# Side-chain changes in a minibinder against a Mycobacterium tuberculosis protein

Target, an uncharacterized formamidopyrimidine-DNA glycosylase-like protein: MAGTPQPRALGPDALDVSTDDLAGLLAGNTGRIKTVITDQKVIAGIGNAYSDEILHVAKISPFATAGKLSGAQLTCLHEAMASVLSDAVRRSVGQGAAMLKGEKRSGLRVHARTGLPCPVCGDTVREVSFADKSFQYCPTCQTGGKALADRRMSRLLK

Starting 80-residue minibinder: SPPLLSPEEFKELLEENRRQLEKMKKNGPTSDSLADFFMTFMSLIIEGEPSGAEEAELERLMDEGEKLYEEYKRRLAAQQ

Folding the sequences together gives this model.
Amino acid sequence: MAGTPQPRALGPDALDVSTDDLAGLLAGNTGRIKTVITDQKVIAGIGNAYSDEILHVAKISPFATAGKLSGAQLTCLHEAMASVLSDAVRRSVGQGAAMLKGEKRSGLRVHARTGLPCPVCGDTVREVSFADKSFQYCPTCQTGGKALADRRMSRLLK
Amino acid sequence: SPPLLSPEEFKELLEENRRQLEKMKKNGPTSDSLADFFMTFMSLIIEGEPSGAEEAELERLMDEGEKLYEEYKRRLAAQQ
Repeated sequence: MAGTPQPRALGPDALDVSTDDLAGLLAGNTGRIKTVITDQKVIAGIGNAYSDEILHVAKISPFATAGKLSGAQLTCLHEAMASVLSDAVRRSVGQGAAMLKGEKRSGLRVHARTGLPCPVCGDTVREVSFADKSFQYCPTCQTGGKALADRRMSRLLK
Repeated sequence: SPPLLSPEEFKELLEENRRQLEKMKKNGPTSDSLADFFMTFMSLIIEGEPSGAEEAELERLMDEGEKLYEEYKRRLAAQQ
């Protein structure tokens, strides 16, 4: 059993995994899917920004338990990973720094778009932010219309 | 429409949240362990339907988590 990470045993590259690979990688994992897919030991190559985009495209709650995703959800997640990351690679190739900066902002659906309308459903994009972590999601697309408005969360969220 | 968390899923996740807290108390809080803890807590409150007893448990978990978060922040502030 691995303790504190010493070796840097990366998971497989996100662009190289199949849906079946993904099912195996997530099997039994009790963590939040947002956390798990950004963990380079589980799957390499997904950062904070693209994990927001992937989960939005897949219509999966960032709070869903990774090992409990249904077969349909795993298929949607895999397809979203493939499309979002392939688009990101494509946009990086052959473009200057200024174009990439502008294109990144205009191409994103939820990441760093707190308070703006979701391009799919029009609901307001929400943010979770605490400590050194932040991410964005669309409540209607991803969490059944429920946003973080619980009074207990006001002690953590800004 | 499918439920966000079934009662069984809620119970399992609540137990995981308790375990995360105990692990942090034993090993000391880190950025990663705090994130794991609070992400799990958020799932319970956003996607769950806690009973009265479960509400009280969530209040205790939040209070204890906040103490560990304050400890973590104090340790960071002590560095130059």

The site combines a hydrophobic patch, including target Phe63, Phe130, Met153 and Leu156, with charged residues such as Lys133, Arg152 and Arg155. Binder helix 2 lies on the patch, helix 3 pairs acidic side chains with the arginines, and helix 1 reaches target Lys68. All structures and outcomes here are computed predictions about the interface, not measurements. Each round modifies the best design so far, called the reference.

## 1. E12Y and M42L

Binder Glu12, on helix 1, forms a salt bridge with target Lys68, while Met42, on helix 2, nestles against target Phe63, Phe130 and Met153. The pair weakens predicted affinity and is dropped. No reliable binding mode emerges, so contacts cannot explain the loss.

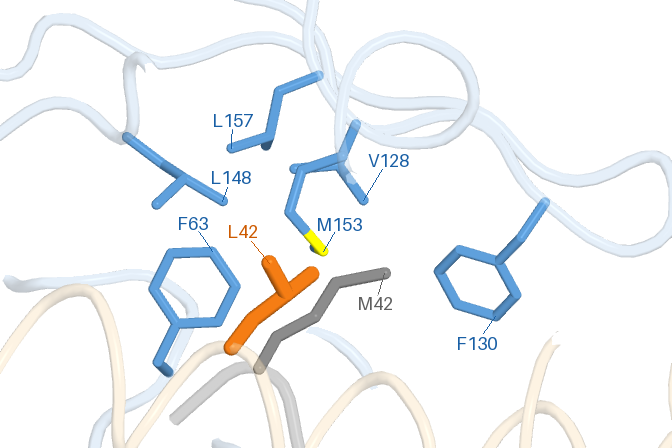
M42L near target Phe63, Phe130 and Met153, with the old side chain gray, the new one orange and target residues blue. Here and below, any dashes link polar atoms that lie close in one sampled model; a bond that most other predictions lack is treated as absent in the text.

## 2. M39F and M62F

Binder Met39, on helix 2, touches target Arg32, Lys34, Phe63, Phe130 and Phe135; Met62, on helix 3, touches target Arg155 and Leu156. According to the prediction, the variant binds about as well as the reference, which stays. Phe39 meets target Arg32, Lys133 and Phe135, and Phe62 meets target Arg152, Met153 and Leu156. The rings seem to trade one set of contacts for another.

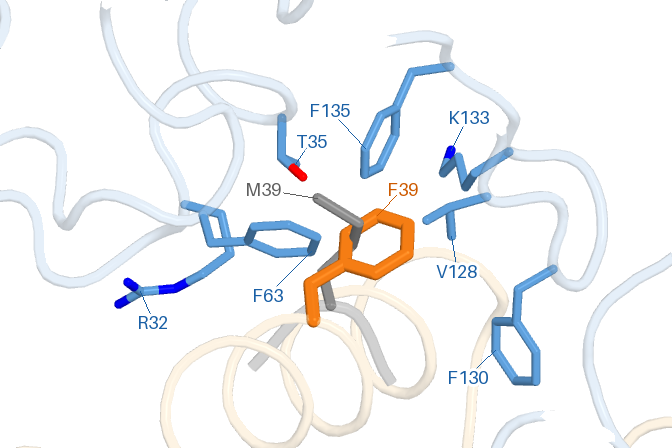
M39F near target Arg32, Phe63, Lys133 and Phe135.

## 3. E59D and Y69E

On binder helix 3, Glu59 pairs with target Arg152 and Arg155, and Tyr69 hydrogen-bonds to the backbone of target Ala131. Under these changes, predicted binding is far better, and the variant becomes the reference. The shorter Asp59 pairs with target Arg151 and Arg152. Glu69 keeps the backbone bond and adds contact with target Phe130. Extra negative charge may suit this basic site, but neither change is tested alone.

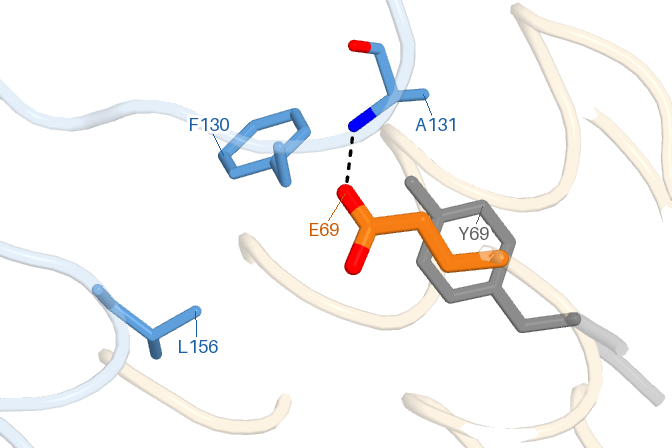
Y69E beside target Phe130 and Ala131.

## 4. A35F

Binder Ala35, on helix 2, rests against target Phe130 and Lys133. A35F makes for a worse predicted binder and is not kept. The ring touches target Lys133 and Phe135 but not Phe130, and binder Ser31 and Phe38 lose contact with target Lys133 and Leu156, respectively. In this setting, the bulk may unsettle its neighbours.

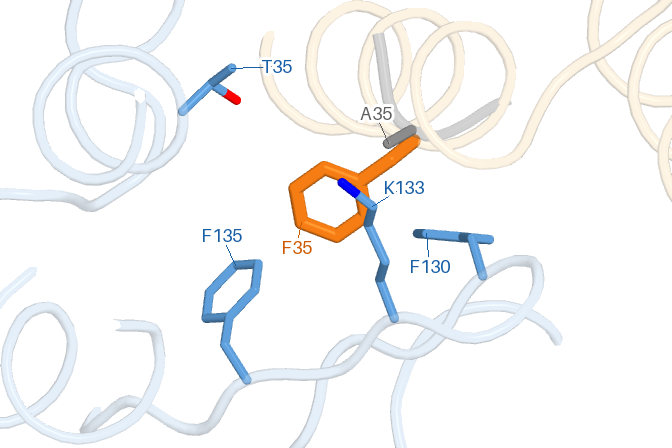
A35F near target Phe130, Lys133 and Phe135.

## 5. F41Y and L76K

Binder Phe41, on helix 2, lies against target Arg152 and Leu156; Leu76, on helix 3, has no lasting target contact. The changes lower predicted affinity and are discarded. Lys76 gains a salt bridge to target Asp132, but Tyr41 loses target Arg152. The added hydroxyl may fit poorly there.

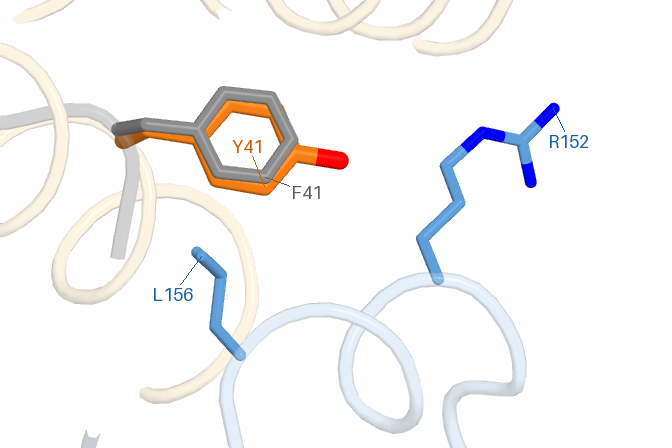
F41Y beside target Arg152 and Leu156.

## 6. I46V and E47H

At the end of binder helix 2, Ile46 touches target Phe63, Thr143, Ala147 and Met153, and Glu47 hydrogen-bonds to target Ser61. The variant is predicted to bind better than the reference and replaces it. Val46 meets target Phe63, Thr143 and Lys146, while His47 preserves the glutamate's contacts. The smaller valine may seat more easily, though the contacts show no clear cause.

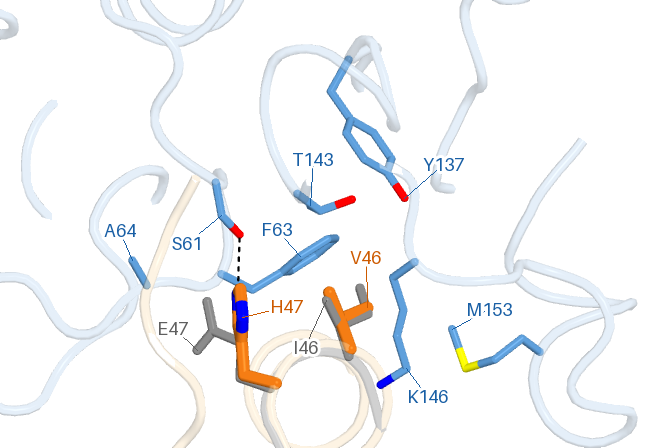
I46V and E47H near target Ser61, Phe63, Thr143 and Lys146.

## 7. A35F

In the updated reference, binder Ala35 still touches target Phe130 and Lys133. Under A35F, modelled binding is better, and the change is carried forward. The ring now reaches target Phe135 while keeping both earlier partners, and binder Met42 regains target Phe130. The contrast with round 4 suggests that Val46 and His47 let the helix sit in a way that accommodates the ring.

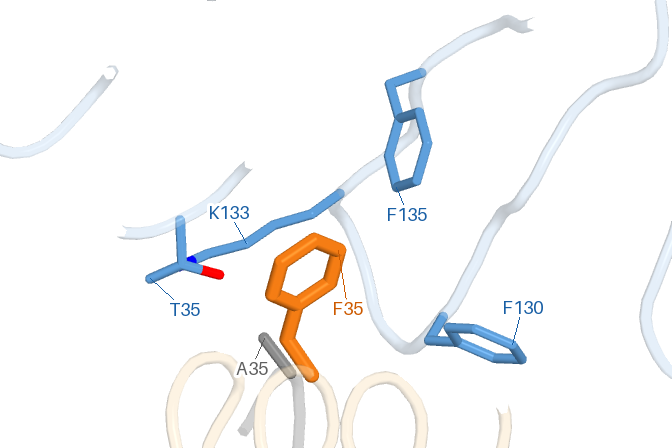
A35F near target Thr35, Phe130, Lys133 and Phe135.

## 8. D36Y and M42L

On binder helix 2, Asp36 only grazes target Thr35, whereas Met42 contacts target Phe63, Phe130, Met153, Leu156 and Leu157. The pair makes for a worse predicted binder and is dropped. Tyr36 settles against target Thr35, Leu42 exchanges target Leu157 for Val128, and binder Phe35 loses target Phe130. Branched leucine may fit less well than flexible methionine, though here, as in round 1, another change accompanies it.

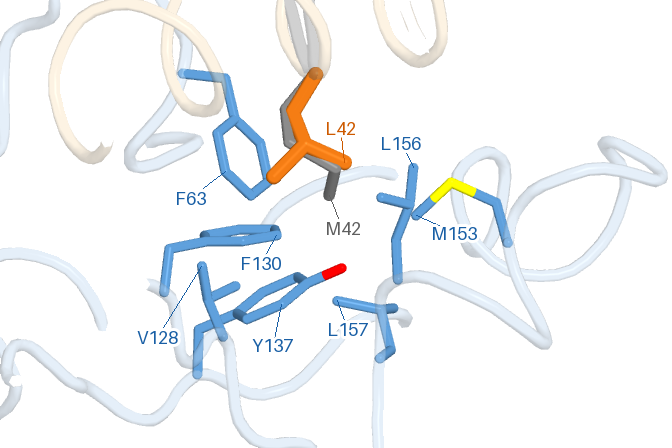
M42L among target Phe63, Val128, Phe130 and Leu157.

## 9. F38Y and M62F

Binder Phe38, on helix 2, touches target Phe130, and Met62 lies along target Arg152, Arg155 and Leu156. These changes weaken computed affinity, so the reference stands. Tyr38 adds a hydrogen bond to target Arg155 and Phe62 keeps the methionine's partners, but binder Leu34 and Phe35 lose target Ala131 and Phe130, respectively. Disturbed packing may outweigh the new bond.

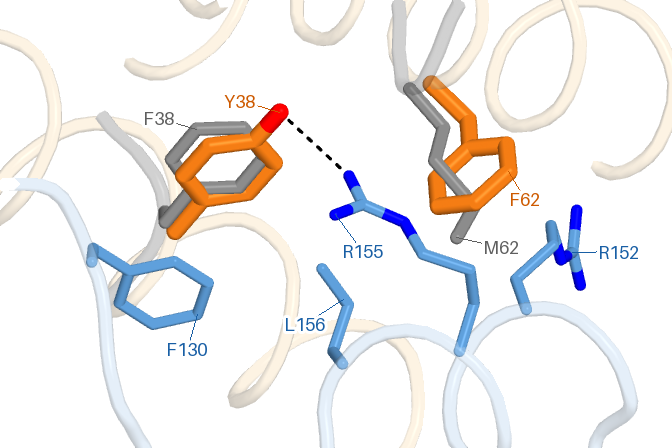
M62F and F38Y near target Phe130, Arg152, Arg155 and Leu156.

## 10. F35D and H47D

Binder Phe35 contacts target Phe130, Lys133 and Phe135; His47 contacts target Ser61 and Phe63. According to the prediction, the variant binds far worse than the reference, and it is discarded. Asp35 forms a salt bridge to target Lys133 as binder Asp32 loses its own. The changed positions also give up target Phe135 and Phe63, so the aspartates probably sacrifice aromatic packing for little electrostatic gain.

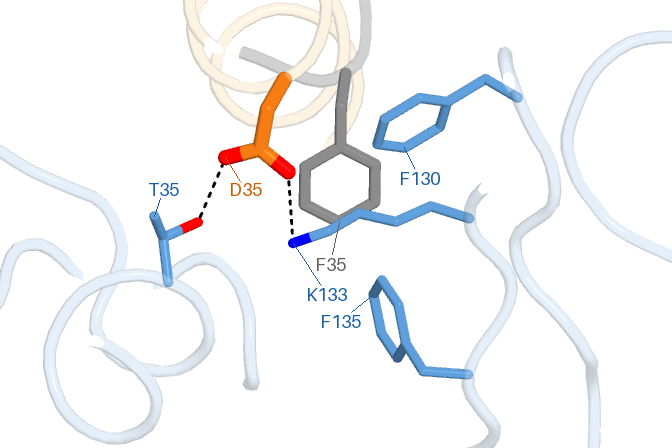
F35D near target Thr35, Phe130, Lys133 and Phe135.

## 11. L76K

Binder Leu76 has no consistent partner on the target. Under L76K, predicted binding is essentially unaffected, and leucine stays. Lys76 pairs with target Asp132, but a peripheral salt bridge may barely repay the cost of shedding water. This points toward F41Y as the liability in round 5, although the reference differs.

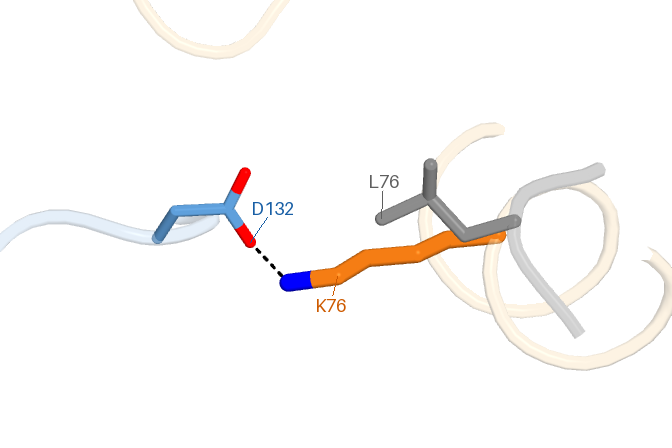
L76K beside target Asp132.

## 12. M42Y and E55Y

Binder Met42 sits in the hydrophobic patch, and Glu55, on helix 3, pairs with target Arg152 while lying near the like-charged Asp150. The changes make for a far worse predicted binder and are dropped. The binder shifts on the target: Tyr42 loses target Met153, Leu156 and Leu157, and Tyr55 touches only target Met153. Crowding in the patch and the missing salt bridge may both contribute.

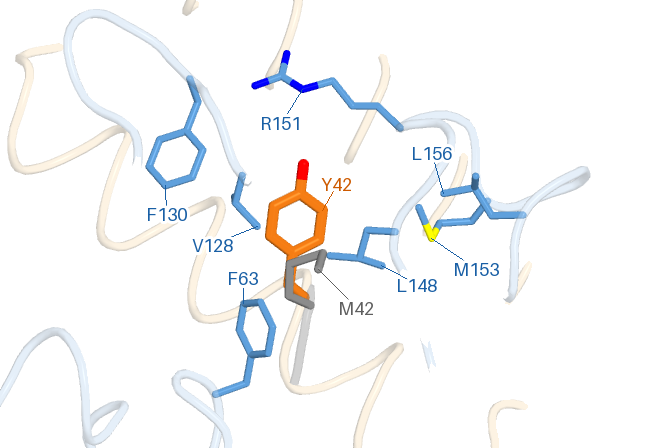
M42Y among target Phe63, Val128, Phe130 and Leu148.

## 13. E9Q and I45K

Binder Glu9, on helix 1, pairs with target Lys68; Ile45, on helix 2, rests on target Asp150, Arg152 and Met153. The pair sharply weakens predicted affinity and is not kept. Gln9 makes no steady contact, while Lys45 bridges to target Asp150 but loses Arg152. Removing an acid and adding a base plausibly works against this positively charged site.

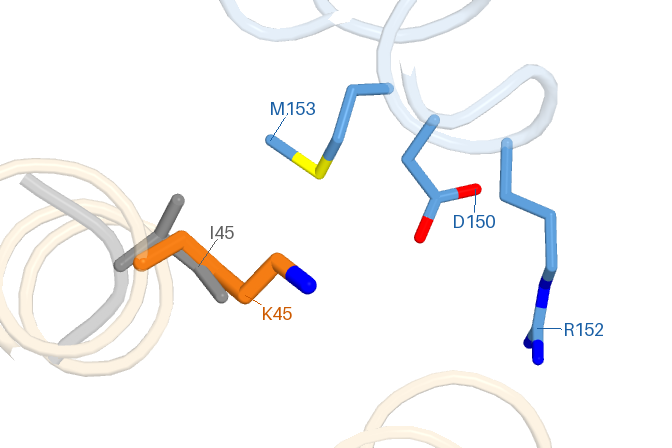
I45K near target Asp150, Arg152 and Met153.

## 14. L58Q

Binder Leu58, on helix 3, leans on target Arg152. By the prediction, L58Q probably binds worse than the reference, which is retained. Gln58 hydrogen-bonds to that arginine, but binder Glu55 loses its salt bridge to it. The amide may displace a more useful partner.

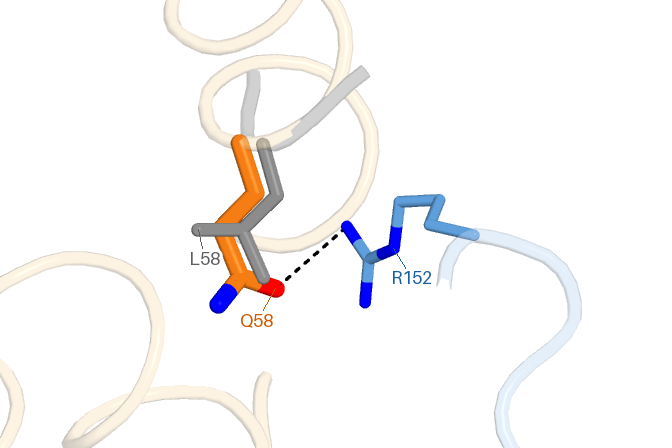
L58Q beside target Arg152.

## 15. S1W and E69M

The binder's N-terminal Ser1 just brushes target Gly144, and Glu69 hydrogen-bonds to the backbone of target Ala131. Under these changes, modelled binding is worse, and neither is kept. Trp1 engages target Lys146. Met69 touches target Phe130 and Ala131 but lacks the hydrogen bond that both tyrosine and glutamate make, a possible source of the loss.

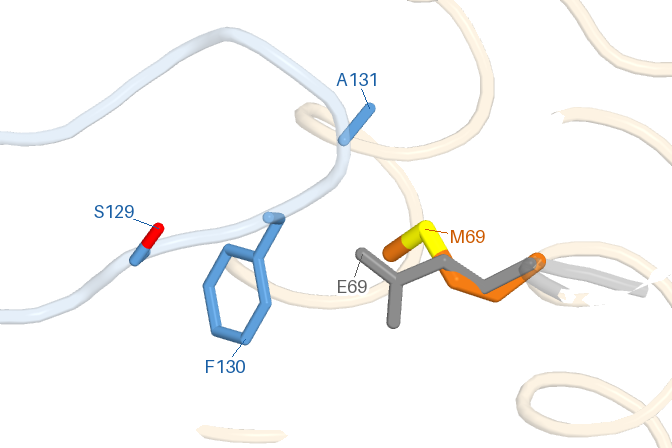
E69M beside target Ser129, Phe130 and Ala131.

## 16. I45R

Binder Ile45 presents a nonpolar surface to target Asp150, Arg152 and Met153. I45R makes for a worse predicted binder and is dropped. Like lysine in round 13, arginine bridges to target Asp150 and loses Arg152, while binder Ser43 loses its hydrogen bond to target Arg32. A long cation seems less suited to this spot than a compact hydrophobic group.

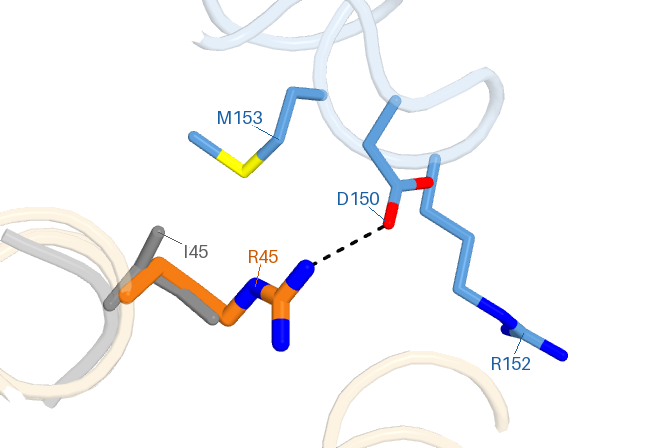
I45R near target Asp150, Arg152 and Met153.

## The best design and what the target favors

The best design comes from round 7, carries A35F, I46V, E47H, E59D and Y69E, and is predicted to bind far better than the start, with a confidently modelled interface.

Final sequence: SPPLLSPEEFKELLEENRRQLEKMKKNGPTSDSLFDFFMTFMSLIVHGEPSGAEEAELDRLMDEGEKLEEEYKRRLAAQQ

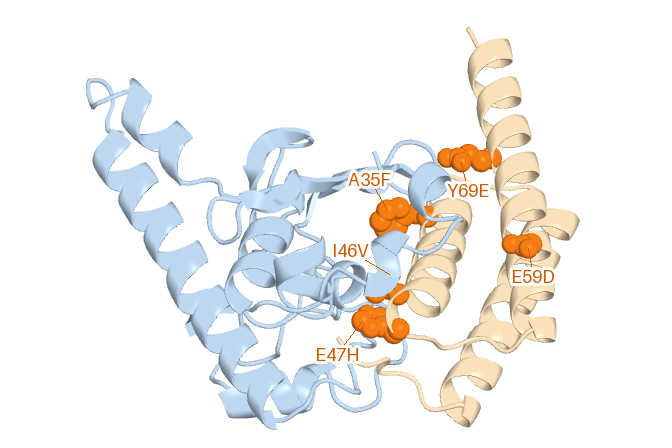
The final complex, with the target pale blue, the binder pale orange and side chains that differ from the start as orange spheres.

The predictions favor a nonpolar face on binder helix 2, where Phe38, Met39, Phe41, Met42 and Ile45 cover target Phe63, Phe130, Met153 and Leu156. Binder Phe35 extends that face, but helps only once Val46 and His47 are present.

Around this core, they favor binder acids facing target bases: Glu9 with Lys68, Asp32 with Lys133, and Glu55, Asp59, Asp63 and Glu66 with the Arg151, Arg152 and Arg155 cluster. Binder position 69 appears to need a side chain that hydrogen-bonds to target Ala131, and position 58 probably prefers leucine to glutamine.

The predictions disfavor positive charge at binder position 45. On evidence from paired changes only, they also disfavor leucine or tyrosine at 42, tyrosine at 38 or 41, aspartate at 35 or 47, and removal of the acids at 9 or 55. A new hydrogen bond or salt bridge seems a poor trade when it costs existing packing.